Interviewer: The target is a pentatricopeptide repeat-containing protein from Solanum.

Target sequence: MEKRISRKARTAYASLISLHTNLQNKDEVFRIWKEMKSIFRKVNDIEYSCIISSLLKQGEFGEAMNLYSEWEAVSVTKDTRIANLILAAYIKPK

Starting minibinder: SMFALFLKVLRYFANRIREALEDNDEEHVEAHMNSLIALDKSGELKKIYKEMRKAVKKNSKKMKDDAMMKLKRALVRLIKVYQ

All structures and binding outcomes here are computed predictions, not measurements.

With the starting design as the template, does the binder swap R16Q make it a worse binder?

Designer: Yes, it is predicted to bind worse. Binder R16, in helix 1, has no steady contact with the target, and Q16 only grazes target K78. Losing the positive charge may matter, but the contacts don't explain the drop.

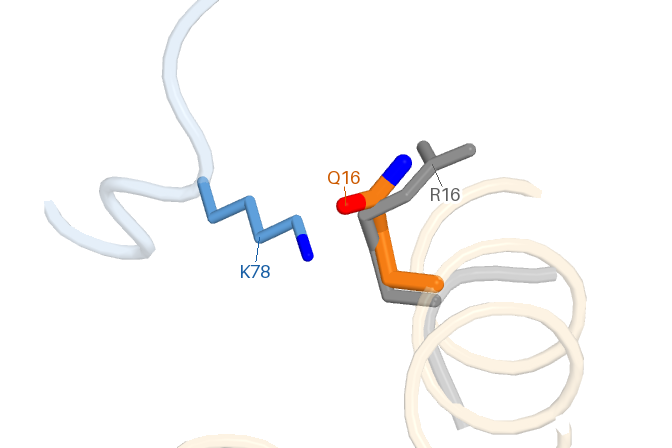
R16Q near target K78, with the old side chain in gray, the new one in orange and the target in blue. Only one of the repeated predictions is pictured each time, with dashes for its possible hydrogen bonds; the text goes by what most predictions agree on, which may be fewer bonds.

Interviewer: Does combining K8F, H28D and H32A sacrifice binding strength?

Designer: Yes, a great deal of predicted strength is lost. In the template, K8 in helix 1 rests against target M65. In binder helix 2, H32 lies against target T80, while H28 has no lasting partner. The new design has no reliable placement on the target, and I can't blame any single swap.

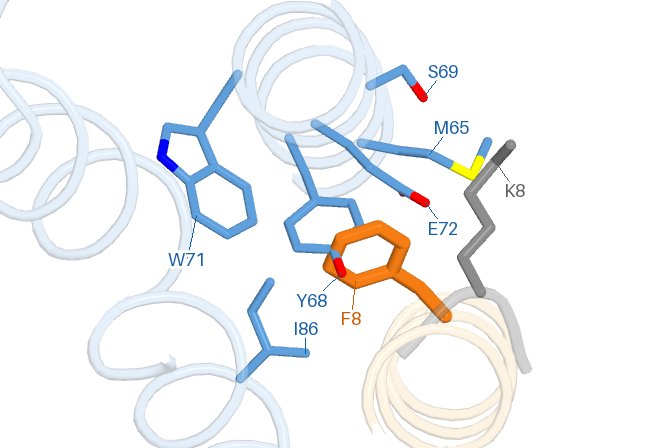
K8F, laid onto the template's pose, with target M65, Y68 and S69.

Interviewer: Compare a design carrying D23E, H28E and Y82V with the template. Which binds more tightly?

Designer: The template, by a wide predicted margin. Binder D23 and H28 make no steady contacts, but Y82, in helix 4, lies against target Y90 and I91 and has a backbone hydrogen bond with Y90. A small valine may fail to cover that patch, though three residues change and the resulting pose is uncertain.

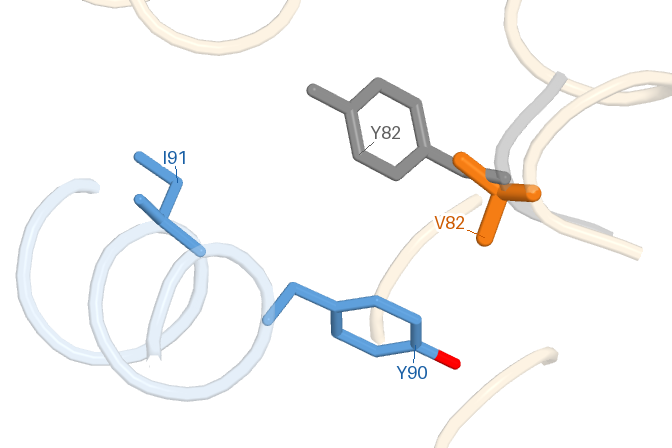
Y82V beside target Y90 and I91.

Interviewer: Is binding impaired by A4E, K8F and F13L together?

Designer: Not at all; predicted binding is enhanced, and this design becomes the template. All three swaps are in helix 1. Where binder K8 meets only target M65, F8 spreads across M65, Y68 and S69. Binder E4 just brushes M65, which A4 sits against, and L13 keeps target A83 while giving up F13's contacts with T80 and L87.

Elsewhere, binder Y12 trades target A83 for Y68, binder L5 loses Y68, and binder H32 gains target K78. An aromatic ring plausibly suits the methionine and tyrosine surface, but the gain belongs to the swaps as a group.

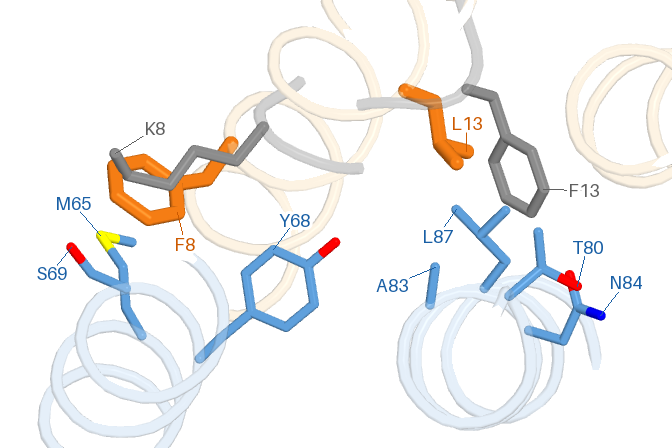
K8F and F13L with target M65, Y68, S69, T80, A83 and L87.

Interviewer: Are E4I, Y12F and A31T likely to harm binding?

Designer: Yes, they are likely very harmful. Binder I4 settles against target M65 more fully than E4 does. Without the tyrosine hydroxyl, binder F12 keeps target E72 but exchanges Y68 for W71 and A83. In helix 2, T31 loses A31's faint touch on target T80. Binder L5 regains target Y68, and binder F8 loses target S69. The added hydrophobic contact doesn't translate into a better prediction, and the cause of the loss is unclear.

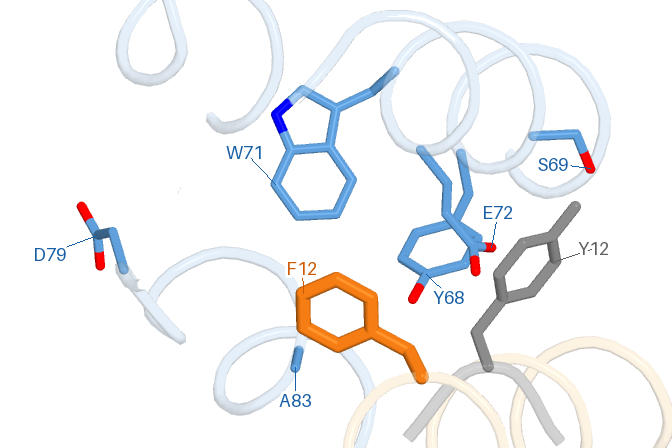
Y12F among target Y68, W71, E72 and A83.

Interviewer: Does binding rise after F3I, R16D and H32Y?

Designer: No, it is predicted to fall sharply. The template's F3 leans on target Y90, its H32 meets target K78 and T80, and its R16 skims target E72 and K78. Aspartate could be repelled by E72, and isoleucine gives up an aromatic contact, but without a dependable pose these remain guesses.

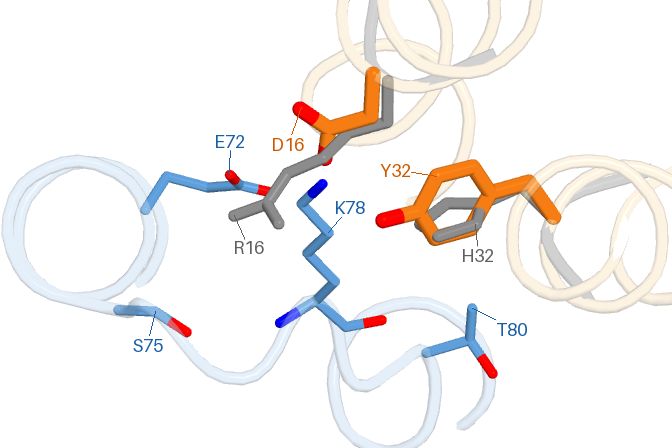
H32Y and R16D, laid onto the template's pose, with target E72, K78 and T80.

Interviewer: Is the design a worse binder with E4F alone?

Designer: Yes, far worse in the prediction, with no trustworthy bound arrangement. Binder E4 hardly touches target M65, so its contacts don't account for such a loss. Glutamate's charge or preference for water may help orient the helix. Even a residue at the fringe of the interface can be sensitive.

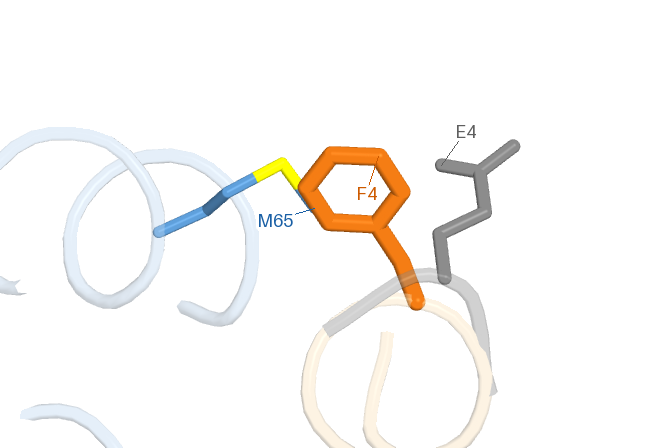
E4F, laid onto the template's pose, beside target M65.

Interviewer: Do L5I, R16E and H28S sacrifice binding strength?

Designer: Yes, computed strength drops steeply, and the design finds no clear seat. In the template, L5 nestles against target M65 and I86, H28 meets target K78, and R16 lightly touches target E72 and K78. Isoleucine's branching might fit poorly, serine has less reach, and glutamate brings a negative charge near E72. Any of these could contribute.

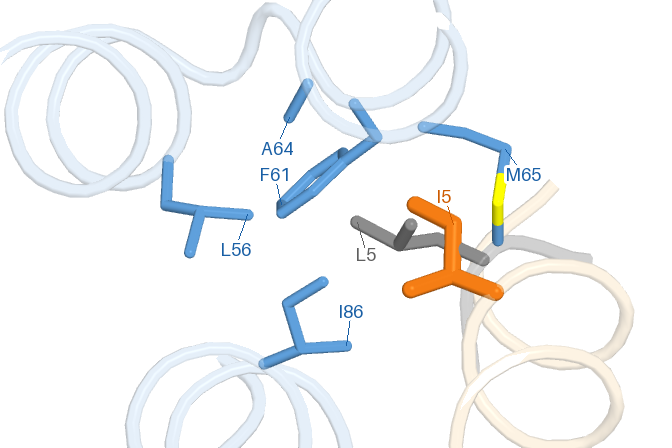
L5I among target L56, F61, A64, M65 and I86.

Interviewer: Which binds more tightly, the template or a design with M2I, F8W and V9M?

Designer: The template is expected to, by far. These swaps all alter the binding face of helix 1. Binder M2 fits among target L56, F61, A89 and Y90; binder F8 covers target M65, Y68 and S69; and binder V9 tucks against target Y68, A83, I86 and L87. The new pose is unresolved. I suspect that reshaping one side chain and enlarging two others spoils a close fit.

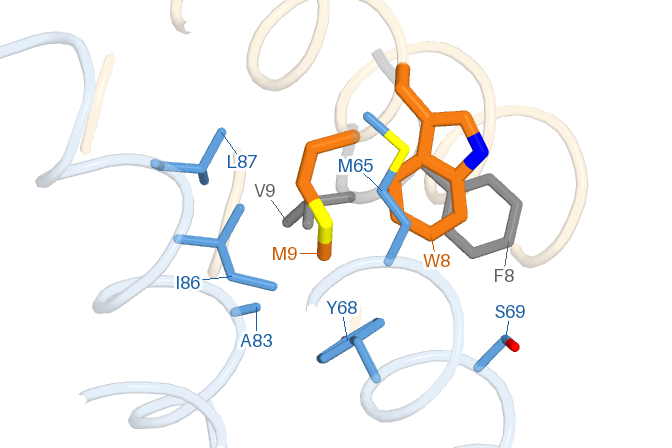
V9M and F8W with target M65, Y68, A83, I86 and L87.

Interviewer: Is binding impaired by E4K, H32R and Q83W?

Designer: Yes, modelled binding is badly impaired. Binder R32 keeps the histidine's contacts with target K78 and T80 and adds a hydrogen bond to K78's backbone. Binder K4 only grazes target M65, and W83, at the binder's tail, only grazes target Y90, like the residues they replace. These contacts don't explain the loss. The charge reversal at binder position 4 is a suspect, given E4F, but it isn't isolated.

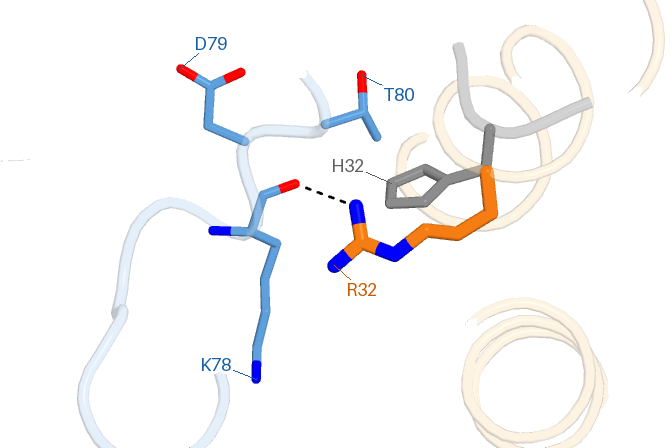
H32R beside target K78, D79 and T80.

Interviewer: Is Y12R likely to be harmful?

Designer: No, it is likely beneficial, and this design becomes the template. Binder R12, in helix 1, lies against target Y68 and E72 as the tyrosine does, and adds a salt bridge with E72. Arginine's long stem can preserve packing while its charged tip pairs with the acid, which probably explains the gain. Binder R16 also settles against E72, and binder L5 reaches target F61, while binder F8 and V9 lose target S69 and Y68, respectively.

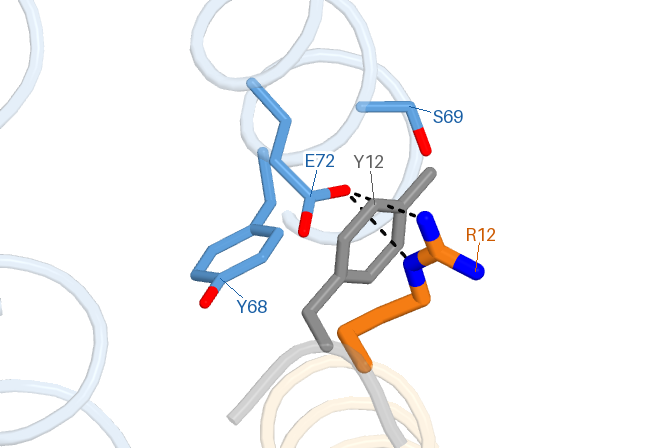
Y12R with target Y68, S69 and E72.

Interviewer: Does binding rise with E4V, R12I and S35H?

Designer: No, the prediction falls a long way, with no convincing pose. Isoleucine cannot make binder R12's salt bridge to target E72. In helix 2, a bulkier histidine replaces S35, which hydrogen bonds to target N84. The binder also loses its sensitive E4, beside target M65. Each is a plausible cost, but I can't separate them.

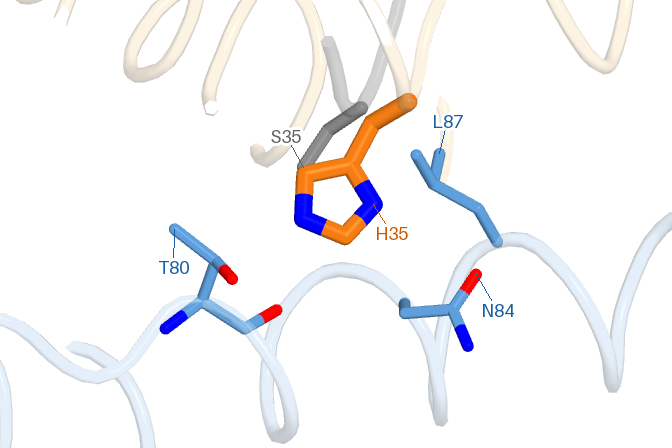
S35H near target T80, N84 and L87.

Interviewer: Does H32A on its own make a worse binder?

Designer: No, it is predicted to bind about the same, so the template keeps H32. The histidine rests on target T80, which alanine scarcely reaches. Binder R16 gives up its packing and salt bridge with target E72 and hydrogen bonds to the backbone of target K78 instead. Either the histidine contributes little here, or that new bond compensates.

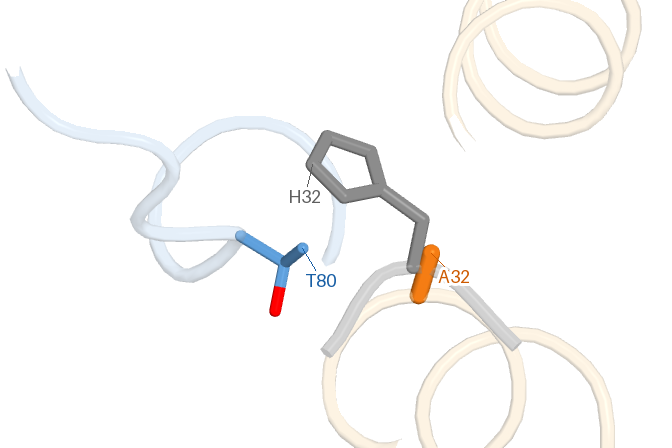
H32A beside target T80.

Interviewer: Does H28D alone sacrifice strength?

Designer: No, predicted strength is preserved, and the template stays unchanged. Binder D28 lies against target K78 just as H28 does. Binder R16 again loses its packing and salt bridge with target E72, which suggests that this pairing is dispensable while binder R12 is present.

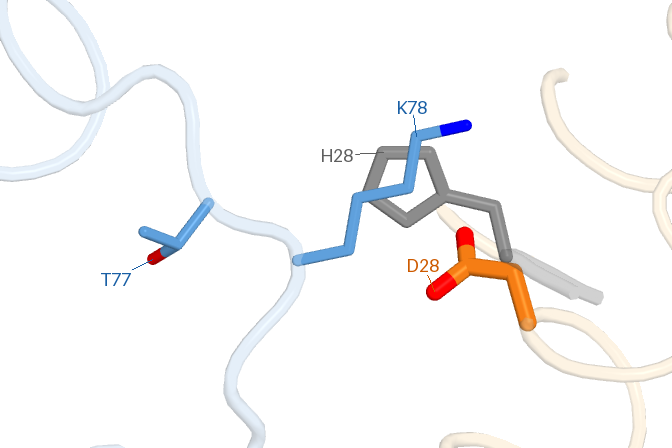
H28D with target T77 and K78.

Interviewer: Compare F8Y with the template. Which binds more tightly?

Designer: Neither; they look equivalent in the prediction, and F8 stays. Both rings cover target M65 and Y68, so the hydroxyl appears to add little.

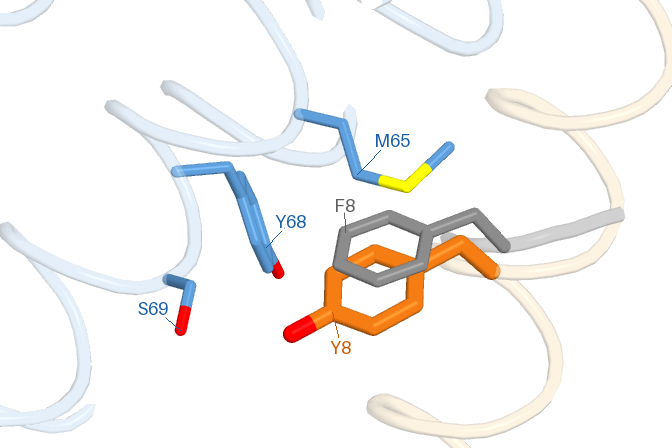
F8Y with target M65, Y68 and S69.

Interviewer: Is binding impaired by A31G, L39Y and Y82D?

Designer: Yes, predicted binding is severely impaired. In helix 2, Y39 keeps L39's contacts with target L87 and I91, and adds packing and a hydrogen bond to the backbone at target A88. Binder D82 touches target Y90 and I91 but lacks Y82's backbone hydrogen bond with Y90. Binder G31, like A31, only skims target T80, which binder H32 now loses. Binder L5 and V9 gain target A64 and Y68, respectively.

A charge against a hydrophobic patch, or a glycine loosening the helix, could outweigh the added contacts, and the larger Y39 may itself be a poor fit.

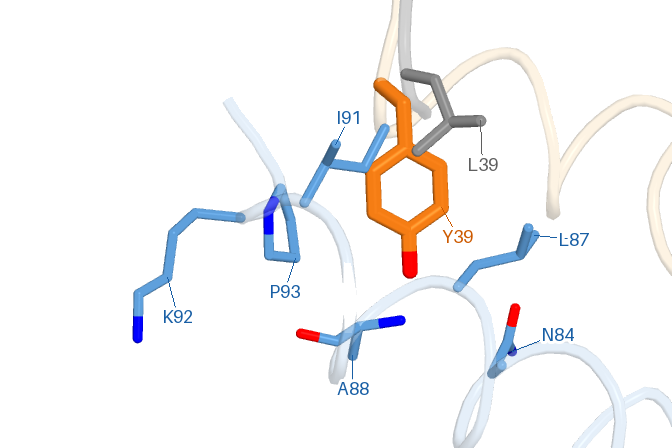
L39Y among target N84, L87, A88 and I91.

Interviewer: Which design comes out best overall?

Designer: The one carrying A4E, K8F, Y12R and F13L. It is predicted to bind far better than the start, with a confidently modelled interface.

Its sequence: SMFELFLFVLRRLANRIREALEDNDEEHVEAHMNSLIALDKSGELKKIYKEMRKAVKKNSKKMKDDAMMKLKRALVRLIKVYQ

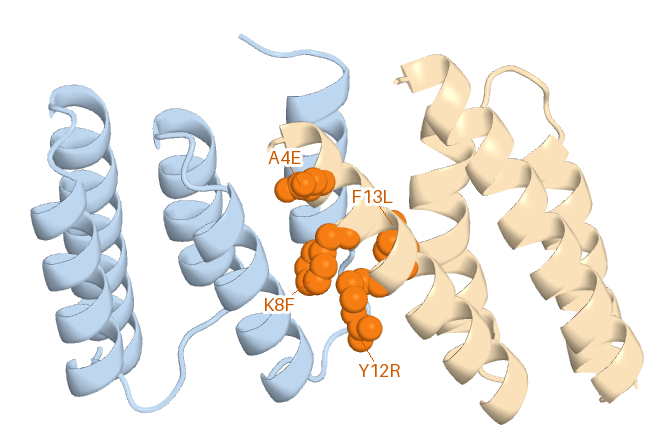
The whole final complex, with the target pale blue, the binder pale orange and the side chains that differ from the start as orange spheres.

Interviewer: What does this target want from a binder?

Designer: The predictions favor a closely fitted hydrophobic face on helix 1. Binder M2, F3, L5, F6, V9 and L13 cover a helical target surface that includes F61, M65, A83, I86, L87 and Y90. At binder position 8, phenylalanine or tyrosine suits target M65 and Y68. The clearest single gain is arginine at position 12, pairing with target E72.

Glutamate is favored at binder position 4 despite its slight contact. Every design replacing it fares far worse, although only E4F isolates the effect. Beyond helix 1, binder S35 offers a small polar partner to target N84, while binder L39 and Y82 flank target I91. Support for keeping those residues comes only from combined swaps.

Binder positions 28 and 32 each tolerate a single swap in the best design, yet the same swaps together with K8F fare far worse in the starting one, so tolerance appears to depend on context. The predictions disfavor combinations that reshape the hydrophobic face, put an acid at binder position 16 near target E72, or remove the ring at binder position 82.